# Shaping a minibinder against a GCK domain-containing protein

The target is a GCK domain-containing protein from Lithospermum erythrorhizon; the sequence used here may be one domain of it. The site is an extended, mostly helical surface that mixes hydrophobic and charged side chains.

Both structures and outcomes are computed predictions, with no assay behind them.

Target sequence: MKTTVNFSVWNKLKLIAEDERERKIETKVAVFKFMRDGKCSEEFNEVHKCVTQFQHNDELRKSKCSDAYLALTKCCLTHKDYYWPILLKDKRASDDFFEQLVIKHKKEREQFLQDLKRN

Starting minibinder, 67 residues: MDDSFFLDLFFSKQLQLIFYYSDIIEDIERYIKENGGSLSPEQLEKAYRALRYYERKLDEQLSAIKQ

Co-folded model of the target and the binder:
């Protein structure tokens, strides 16, 4: 059966792989500019510097850069109007997982709001 | 520079979940702010219980970043 599982981030990346070399470069430049222009640019620079410093060792990178990533995450949460829309537009990591999460939590959110309106 | 790791980190499912819980929390806070004067004590307690639930879920995801 053809399902949303077949439109996972990996399938999308495979389908556009050759065109993706040029688009990867443009995407990286756009993301870096977006992050440098945002109010969390200092936190972004710290994550980028840390990740670059430990790019050859995934375990060390994870352990050494987790604080910087947490700081960036917390900062982005205080500026969701700027950062949230770009997360919604990029479906590479989120086609199946995010859609299922949104559906599930949308139902919970609607039920919660309806429960609050009842006496 | 290996930017694919950074893109995977920034657009992770964990970060998307964190933002989604934060959005629900803001909806609840807005509802309380806009309607608190007309809510019964029982409705207000229910709203704060829901708020604490989603705040705990958000904190769980934030704590997992250090793991």
């Amino acid at each position: 059966m053809k399902t949303t599982v077949n439109f996972s981030v990996w399938n999308k990346l495979k389908l556009i792989a050759e065109d993706e070399r040029e688009r990867k470069i443009e995407t990286k430049v756009a993301v870096f500019k977006f992050m440098r222009d945002g109010k969390c640019s200092e936190e972004f620079n710290e994550v980028h510097k840390c990740v670059t410093q430990f790019q050859h060792n995934d375990e060390l990178r994870k352990s050494k850069c987790s604080d910087a990533y947490l700081a960036l995450t917390k900062c982005c949460l205080t500026h969701k109007d700027y950062y949230w829309p770009i997360l919604l537009k990029d479906k590479r990591a989120s086609d199946d997982f995010f859609e299922q999460l949104v559906i599930k939590h949308k139902k919970e959110r609607e039920q919660f709001l309806q429960d609050l309106k009842r006496n | 520079m290996d930017d694919s790791f950074f893109l995977d980190l920034f657009f992770s499912k964990q970060l998307q979940l964190i933002f989604y819980y934060s959005d629900i929390i803001e909806d609840i806070e807005r509802y309380i702010k806009e309607n608190g004067g007309s809510l019964s004590p029982e409705q207000l307690e229910k709203a704060y219980r829901a708020l604490r639930y989603y705040e705990r879920k958000l904190d769980e995801q934030l704590s997992a970043i250090k793991q």

Every change is in the binder, and each variant is compared with the baseline, the best design up to that point.

## 1. Q16K and K46R

Binder Gln16 lies in helix 2 and Lys46 in helix 3. The starting design cannot be placed reliably on the target, so neither has assignable contacts. The variant shows better predicted binding and becomes the baseline.

Lys16 lies against target Leu87 and Phe98 and forms a salt bridge with Asp90, while Arg46 hydrogen-bonds to the target backbone at Asp115. Lysine's greasy stem and charged tip plausibly suit that mixed patch, though either change could be responsible.

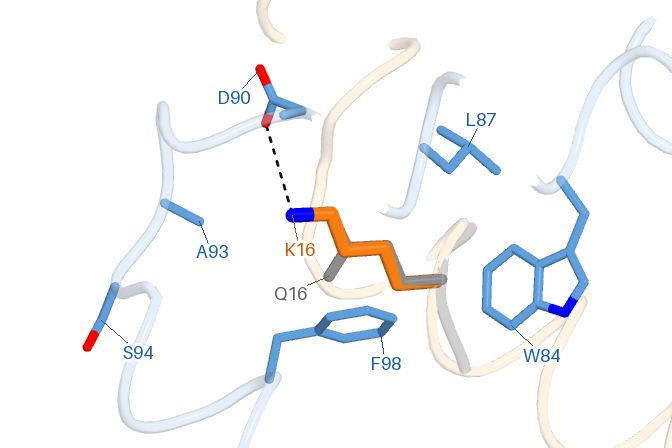
Q16K near target Leu87, Asp90 and Phe98, with the old side chain gray, the new one orange and target residues blue. These views use one predicted model apiece and draw its polar contacts as dashes; the text follows the consensus of the predictions, so the two can differ.

## 2. S12E, K13M and K16Y

Loop residue Ser12 grazes target Tyr69, Lys13 rests on target Phe97, and Lys16 pairs with target Asp90. This variant behaves in the model as a severely compromised binder and is dropped. It has no dependable placement. Tyrosine cannot keep the salt bridge, which may contribute.

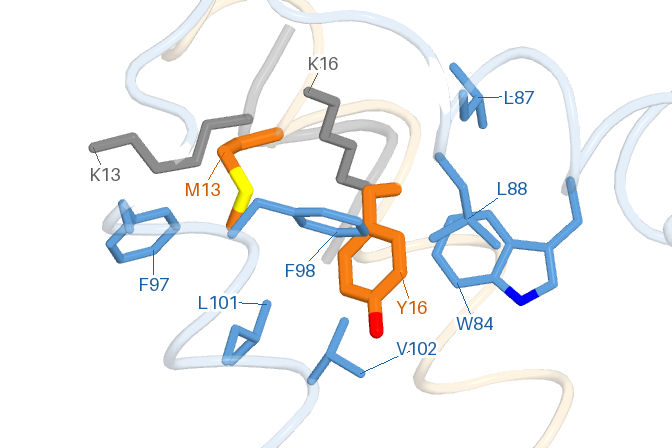
K16Y and K13M laid onto the earlier design's pose, near target Leu87, Phe97 and Phe98.

## 3. F5Y

In binder helix 1, Phe5 contacts target Val51 and Arg61. Per the model, F5Y probably enhances recognition of the target, and it is kept.

Tyr5 has the same partners, so its contacts do not explain the gain, although a hydroxyl may suit this partly polar spot. Elsewhere, binder Tyr31 picks up target Leu113, and Gln43 replaces Ala47 against target Leu116.

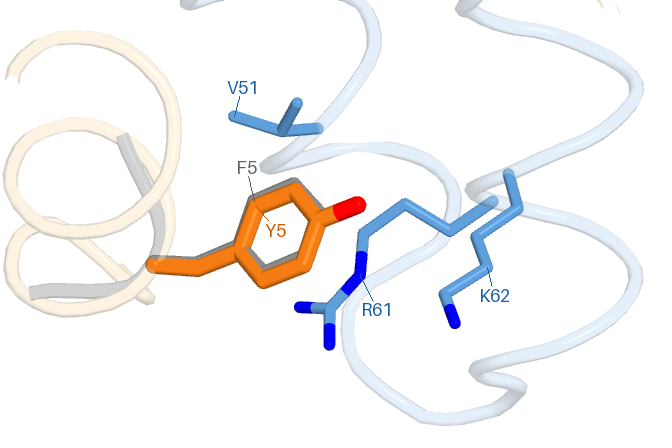
F5Y beside target Val51, Arg61 and Lys62.

## 4. F10M

Phe10, also in binder helix 1, sits among target Met35, Leu72 and Leu87. As a result of F10M, much predicted affinity is lost, so phenylalanine stays.

Met10 touches target Tyr69 and Leu72 but misses Met35 and Leu87, and neighboring binder Phe6 also leaves target Met35. Hydrophobicity alone seems insufficient: this patch probably needs a broad, rigid ring.

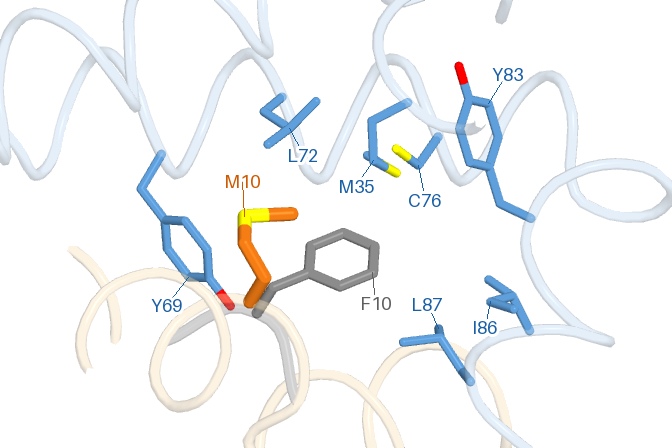
F10M among target Met35, Tyr69, Leu72 and Leu87.

## 5. Y5F, L7S and K16Q

Tyr5 meets target Val51 and Arg61, Leu7 covers target Lys28, Val31 and Phe32, and Lys16 engages target Asp90 and Phe98. With these changes, predicted binding suffers badly, and the baseline stands.

Phe5 contacts target Val47 and Val51, Ser7 only brushes target Arg92, and Gln16 lies on target Phe97 and Phe98 without the salt bridge. Lost packing, lost charge pairing and the reversal of F5Y could all contribute.

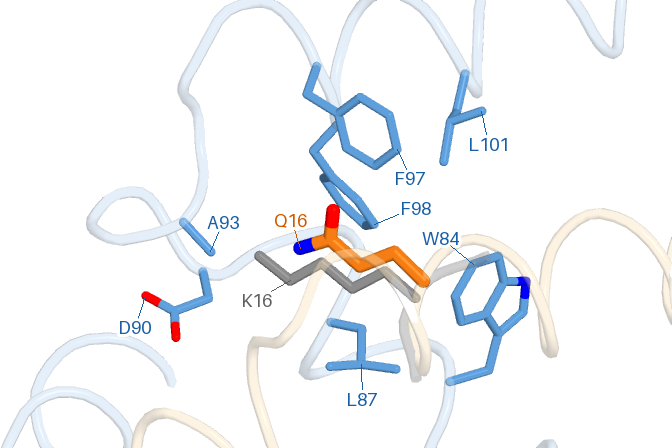
K16Q near target Asp90, Phe97 and Phe98.

## 6. L9F, L15H and A50R

Leu9 contacts target Tyr69, partly through a backbone hydrogen bond; Leu15 touches target Thr73 and Leu87; Ala50 faces target Phe112. These changes yield a tighter predicted binder, which becomes the baseline.

Phe9 and Arg50 keep their positions' partners, while His15 hydrogen-bonds to target Thr73. Binder Tyr5 also gains a hydrogen bond to the target backbone at Gln55. Giving the threonine a polar partner is an attractive explanation, but no change is tested separately.

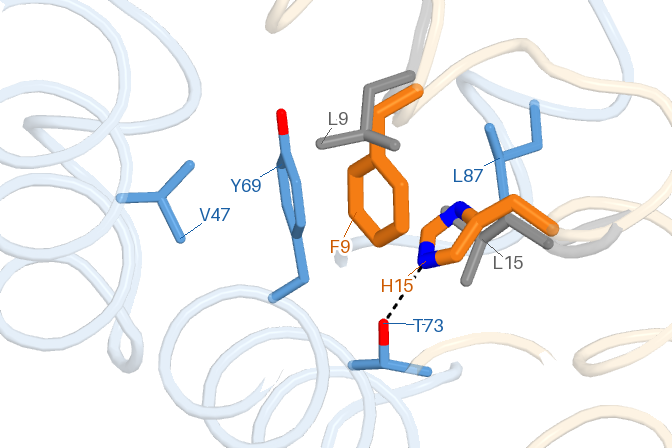
L15H and L9F near target Tyr69, Thr73 and Leu87.

## 7. F11L, Y20E and L62Y

Phe11 nestles among target Val31, Ile86, Leu87, Asp90 and Arg92. Tyr20 contacts target Trp84, Leu101, Val102 and His105, and Leu62 meets target Leu70. The variant shows far poorer predicted binding and is discarded.

No reliable complex emerges. Removing the ring at position 11 or putting a charge beside hydrophobic residues might be responsible, as might extra bulk at 62.

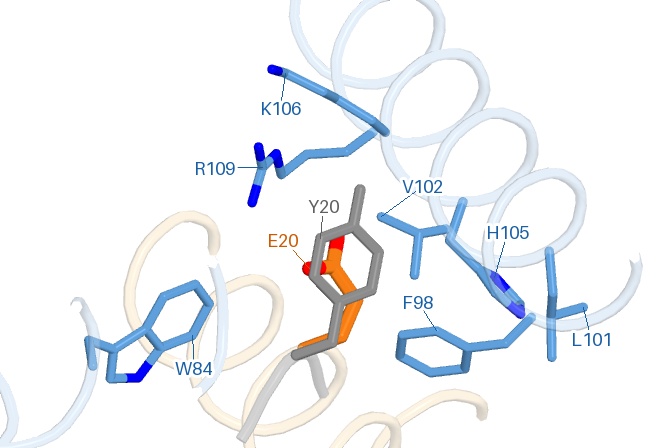
Y20E near target Trp84, Leu101, Val102 and His105.

## 8. M1I and D27T

Binder Met1 makes no consistent target contact, while Asp27 in helix 2 forms a salt bridge with target Arg109. The variant behaves in the model as the baseline's equal and is not adopted.

Ile1 stays unengaged and Thr27 only skims the arginine. That salt bridge seems dispensable, or is offset by a new one between binder Arg50 and target Asp115.

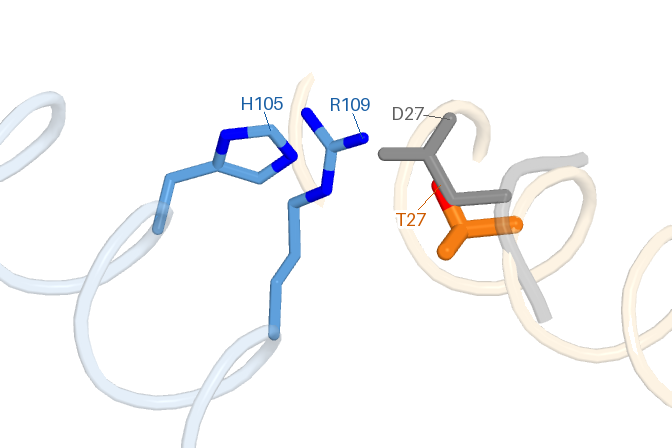
D27T beside target His105 and Arg109.

## 9. I18M and R46V

Ile18 lies against target Thr73 and Leu77, and Arg46 hydrogen-bonds to the target backbone at Asp115. Per the model, the pair probably leaves recognition about as it was, and the baseline stays.

Met18 touches the same partners only lightly, while Val46 settles against target Asp115, Leu116 and Asn119. The new packing may compensate for the missing hydrogen bond.

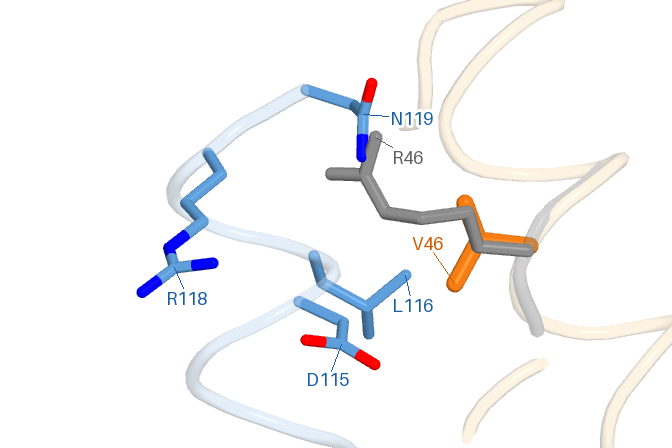
R46V near target Asp115, Leu116 and Asn119.

## 10. F9L, F11G and R46K

Phe9 rests on target Tyr69, Phe11 occupies the patch around target Ile86, and Arg46 reaches the backbone of target Asp115. As a result of these changes, predicted affinity falls steeply, and none is kept.

The model finds no convincing docking. I suspect F11G, since glycine removes a well-packed ring and tends to destabilize helices, but it is not isolated here.

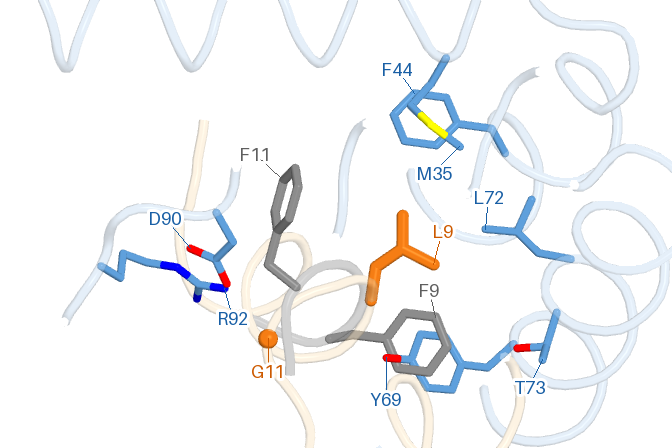
F11G and F9L with target Tyr69, Asp90 and Arg92.

## 11. L7R and F10V

Leu7 contacts target Lys28, Val31 and Phe32, and Phe10 contacts target Met35 and Leu87. With this pair, modelled binding suffers greatly, and the baseline holds.

The binder's position becomes uncertain. Arginine brings charge to a largely nonpolar patch beside a lysine, and valine is probably too short to replace the ring.

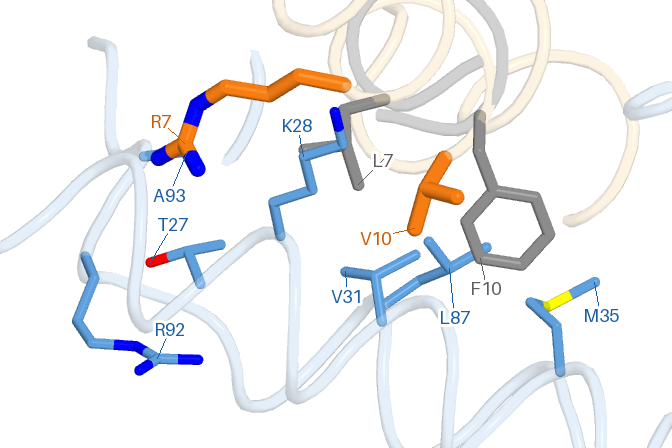
L7R and F10V near target Lys28, Val31, Met35 and Leu87.

## 12. Y5F, Y20F and S22V

All three binder residues make hydrogen bonds to the target: Tyr5 to the Gln55 backbone, Tyr20 to the Val102 backbone, and Ser22 to Lys80. The changes yield a looser predicted binder and are set aside.

Phe5 and Phe20 still make packing contacts, and Val22 moves to target Leu77, but those hydrogen bonds vanish. The missing hydroxyls probably matter, though not necessarily all of them.

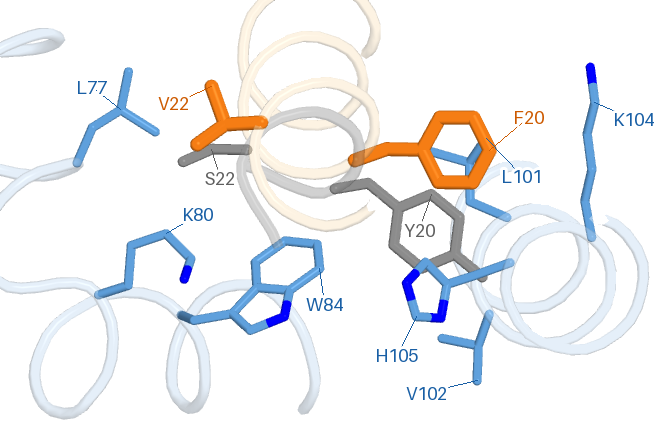
Y20F and S22V near target Leu77, Lys80, Val102 and His105.

## 13. Y20S

Binder Tyr20 spans target Trp84, Leu101, Val102 and His105. The Y20S variant shows essentially unchanged predicted binding, and tyrosine is retained.

Ser20 still touches target Trp84 and Leu101 and now hydrogen-bonds to His105. The large ring appears unnecessary when a small polar residue can make alternative contacts.

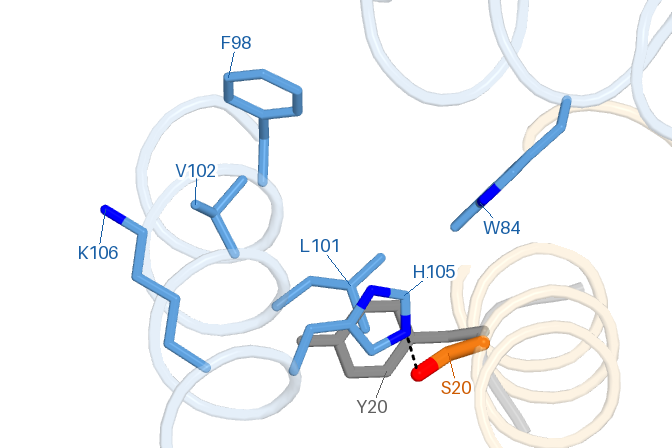
Y20S among target Trp84, Leu101, Val102 and His105.

## 14. K13R

Early in binder helix 2, Lys13 lies against target Ser94 and Phe97. K13R behaves in the model as a binder equivalent to the baseline and is not carried forward.

Arg13 keeps the contact with target Phe97. Neither side chain forms a salt bridge, so either long stem may serve equally well against the ring.

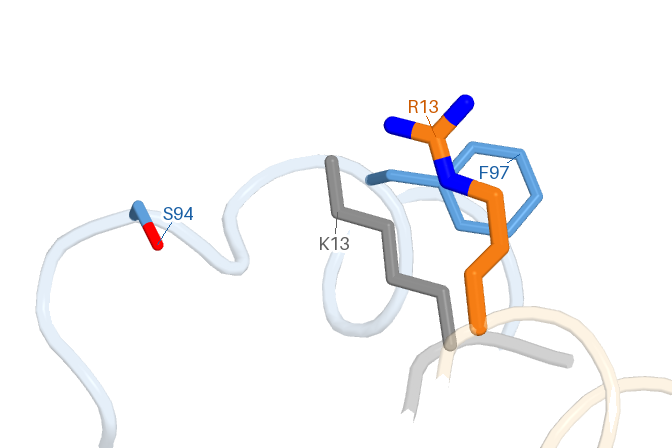
K13R beside target Ser94 and Phe97.

## 15. F10N, D23N and I65S

Phe10 meets target Met35 and Leu87, Asp23 grazes target Lys80 and Trp84, and Ile65 in helix 3 covers target Tyr69, Leu70 and Thr73. Per the model, the combination probably impairs recognition severely, and it is dropped.

There is no trustworthy complex to inspect. Making two hydrophobic contact residues polar is the likely cost, consistent with the sensitivity to F10M.

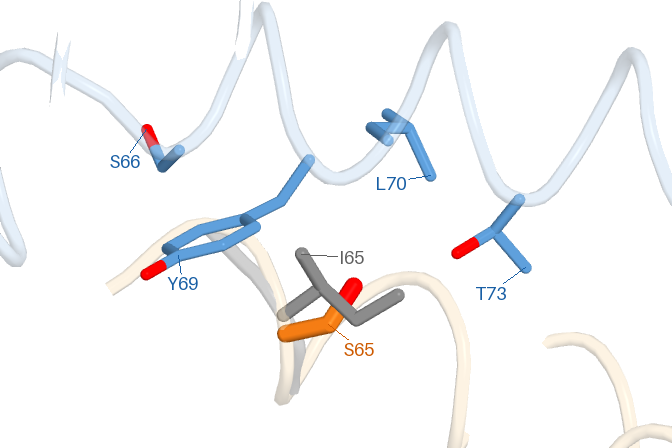
I65S laid onto the earlier design's pose, near target Tyr69, Leu70 and Thr73.

## 16. D23M and E26D

In binder helix 2, Asp23 only just reaches target Lys80 and Trp84, while Glu26 forms a salt bridge with that lysine. As a result of these changes, predicted affinity is gained, and this becomes the baseline.

Met23 lies against target Lys80, Trp84 and His105, and Asp26 preserves the salt bridge. Methionine plausibly fills an underused, partly aromatic surface, although the shorter acid may also help.

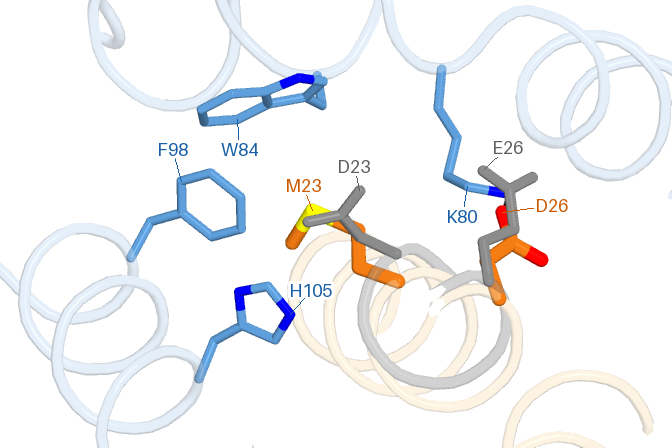
D23M and E26D near target Lys80, Trp84 and His105.

## 17. I24K and D26Q

Ile24 touches target Glu108, and Asp26 pairs with target Lys80. With these changes, predicted binding suffers, and the baseline remains.

Lys24 gains a salt bridge to target Glu108, but binder Arg50 loses its own to that residue, and Gln26 scarcely reaches target Lys80. The new charge pair apparently fails to repay those given up.

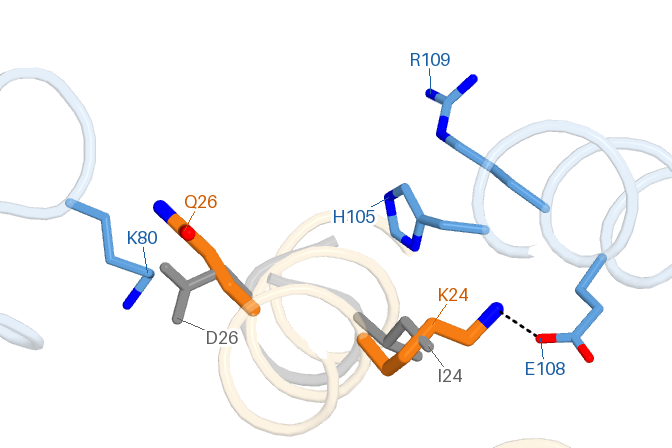
I24K and D26Q near target Lys80, His105 and Glu108.

## 18. I28L, R46K and K66Y

Ile28 contacts target Phe112. Arg46 hydrogen-bonds to the target backbone at Asp115, Leu116 and Arg118, and Lys66 pairs with target Asp67 while touching Leu70. These changes yield a looser predicted binder and are not kept.

Leu28 retains its partner, but Lys46 merely rests on target Leu116. Tyr66 trades the salt bridge for contact with target Tyr69 and a hydrogen bond to Thr73. The polar contacts lost at either 46 or 66 could explain the decline.

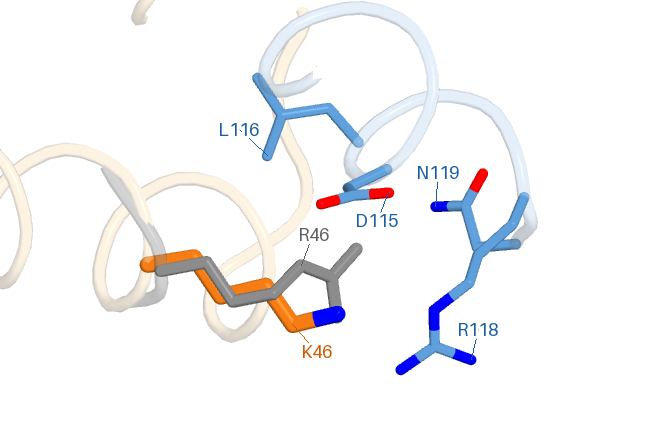
R46K near target Asp115, Leu116 and Arg118.

## What this target wants from a binder

The best design is variant 16, carrying F5Y, L9F, L15H, Q16K, D23M, E26D, K46R and A50R. It is predicted to bind far better than the start, with a confidently modelled interface.

Final sequence: MDDSYFLDFFFSKQHKLIFYYSMIIDDIERYIKENGGSLSPEQLERAYRRLRYYERKLDEQLSAIKQ

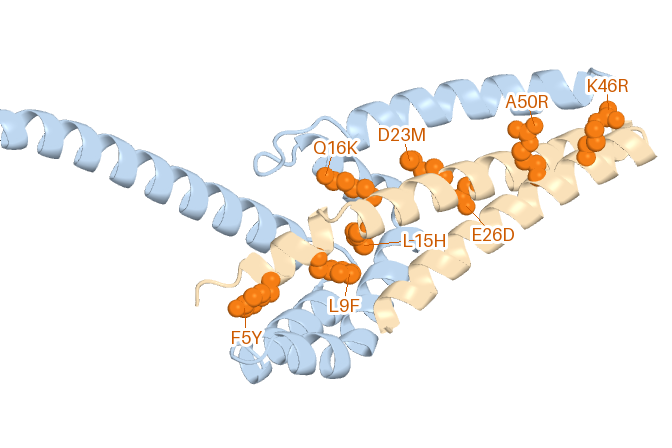
The final complex, with the target pale blue, the binder pale orange and side chains that differ from the start as orange spheres.

The predictions favor a hydrophobic face on binder helix 1, where Phe6, Leu7, Phe10 and Phe11 cover target Val31, Phe32, Met35, Ile86 and Leu87. Single changes support phenylalanine over methionine at 10 and tyrosine over phenylalanine at 5; the other preferences are inferred from grouped changes and contacts.

In helix 2, they favor histidine at 15 for target Thr73, lysine at 16 for target Asp90, methionine at 23 for target Trp84, and serine at 22 with an acid at 26 for target Lys80. Binder Phe19 is extensively packed but untested. In helix 3, they favor Arg46 and Arg50 near target Asp115, hydrophobic residues at 62 and 65 over target Leu70, and Lys66 opposite target Asp67.

Binder positions 1, 13, 18, 20, 27 and 46 each tolerate at least one substitution. The predictions argue against shrinking the hydrophobic anchors, making them polar, or giving up the salt bridges to target Asp90 and Lys80.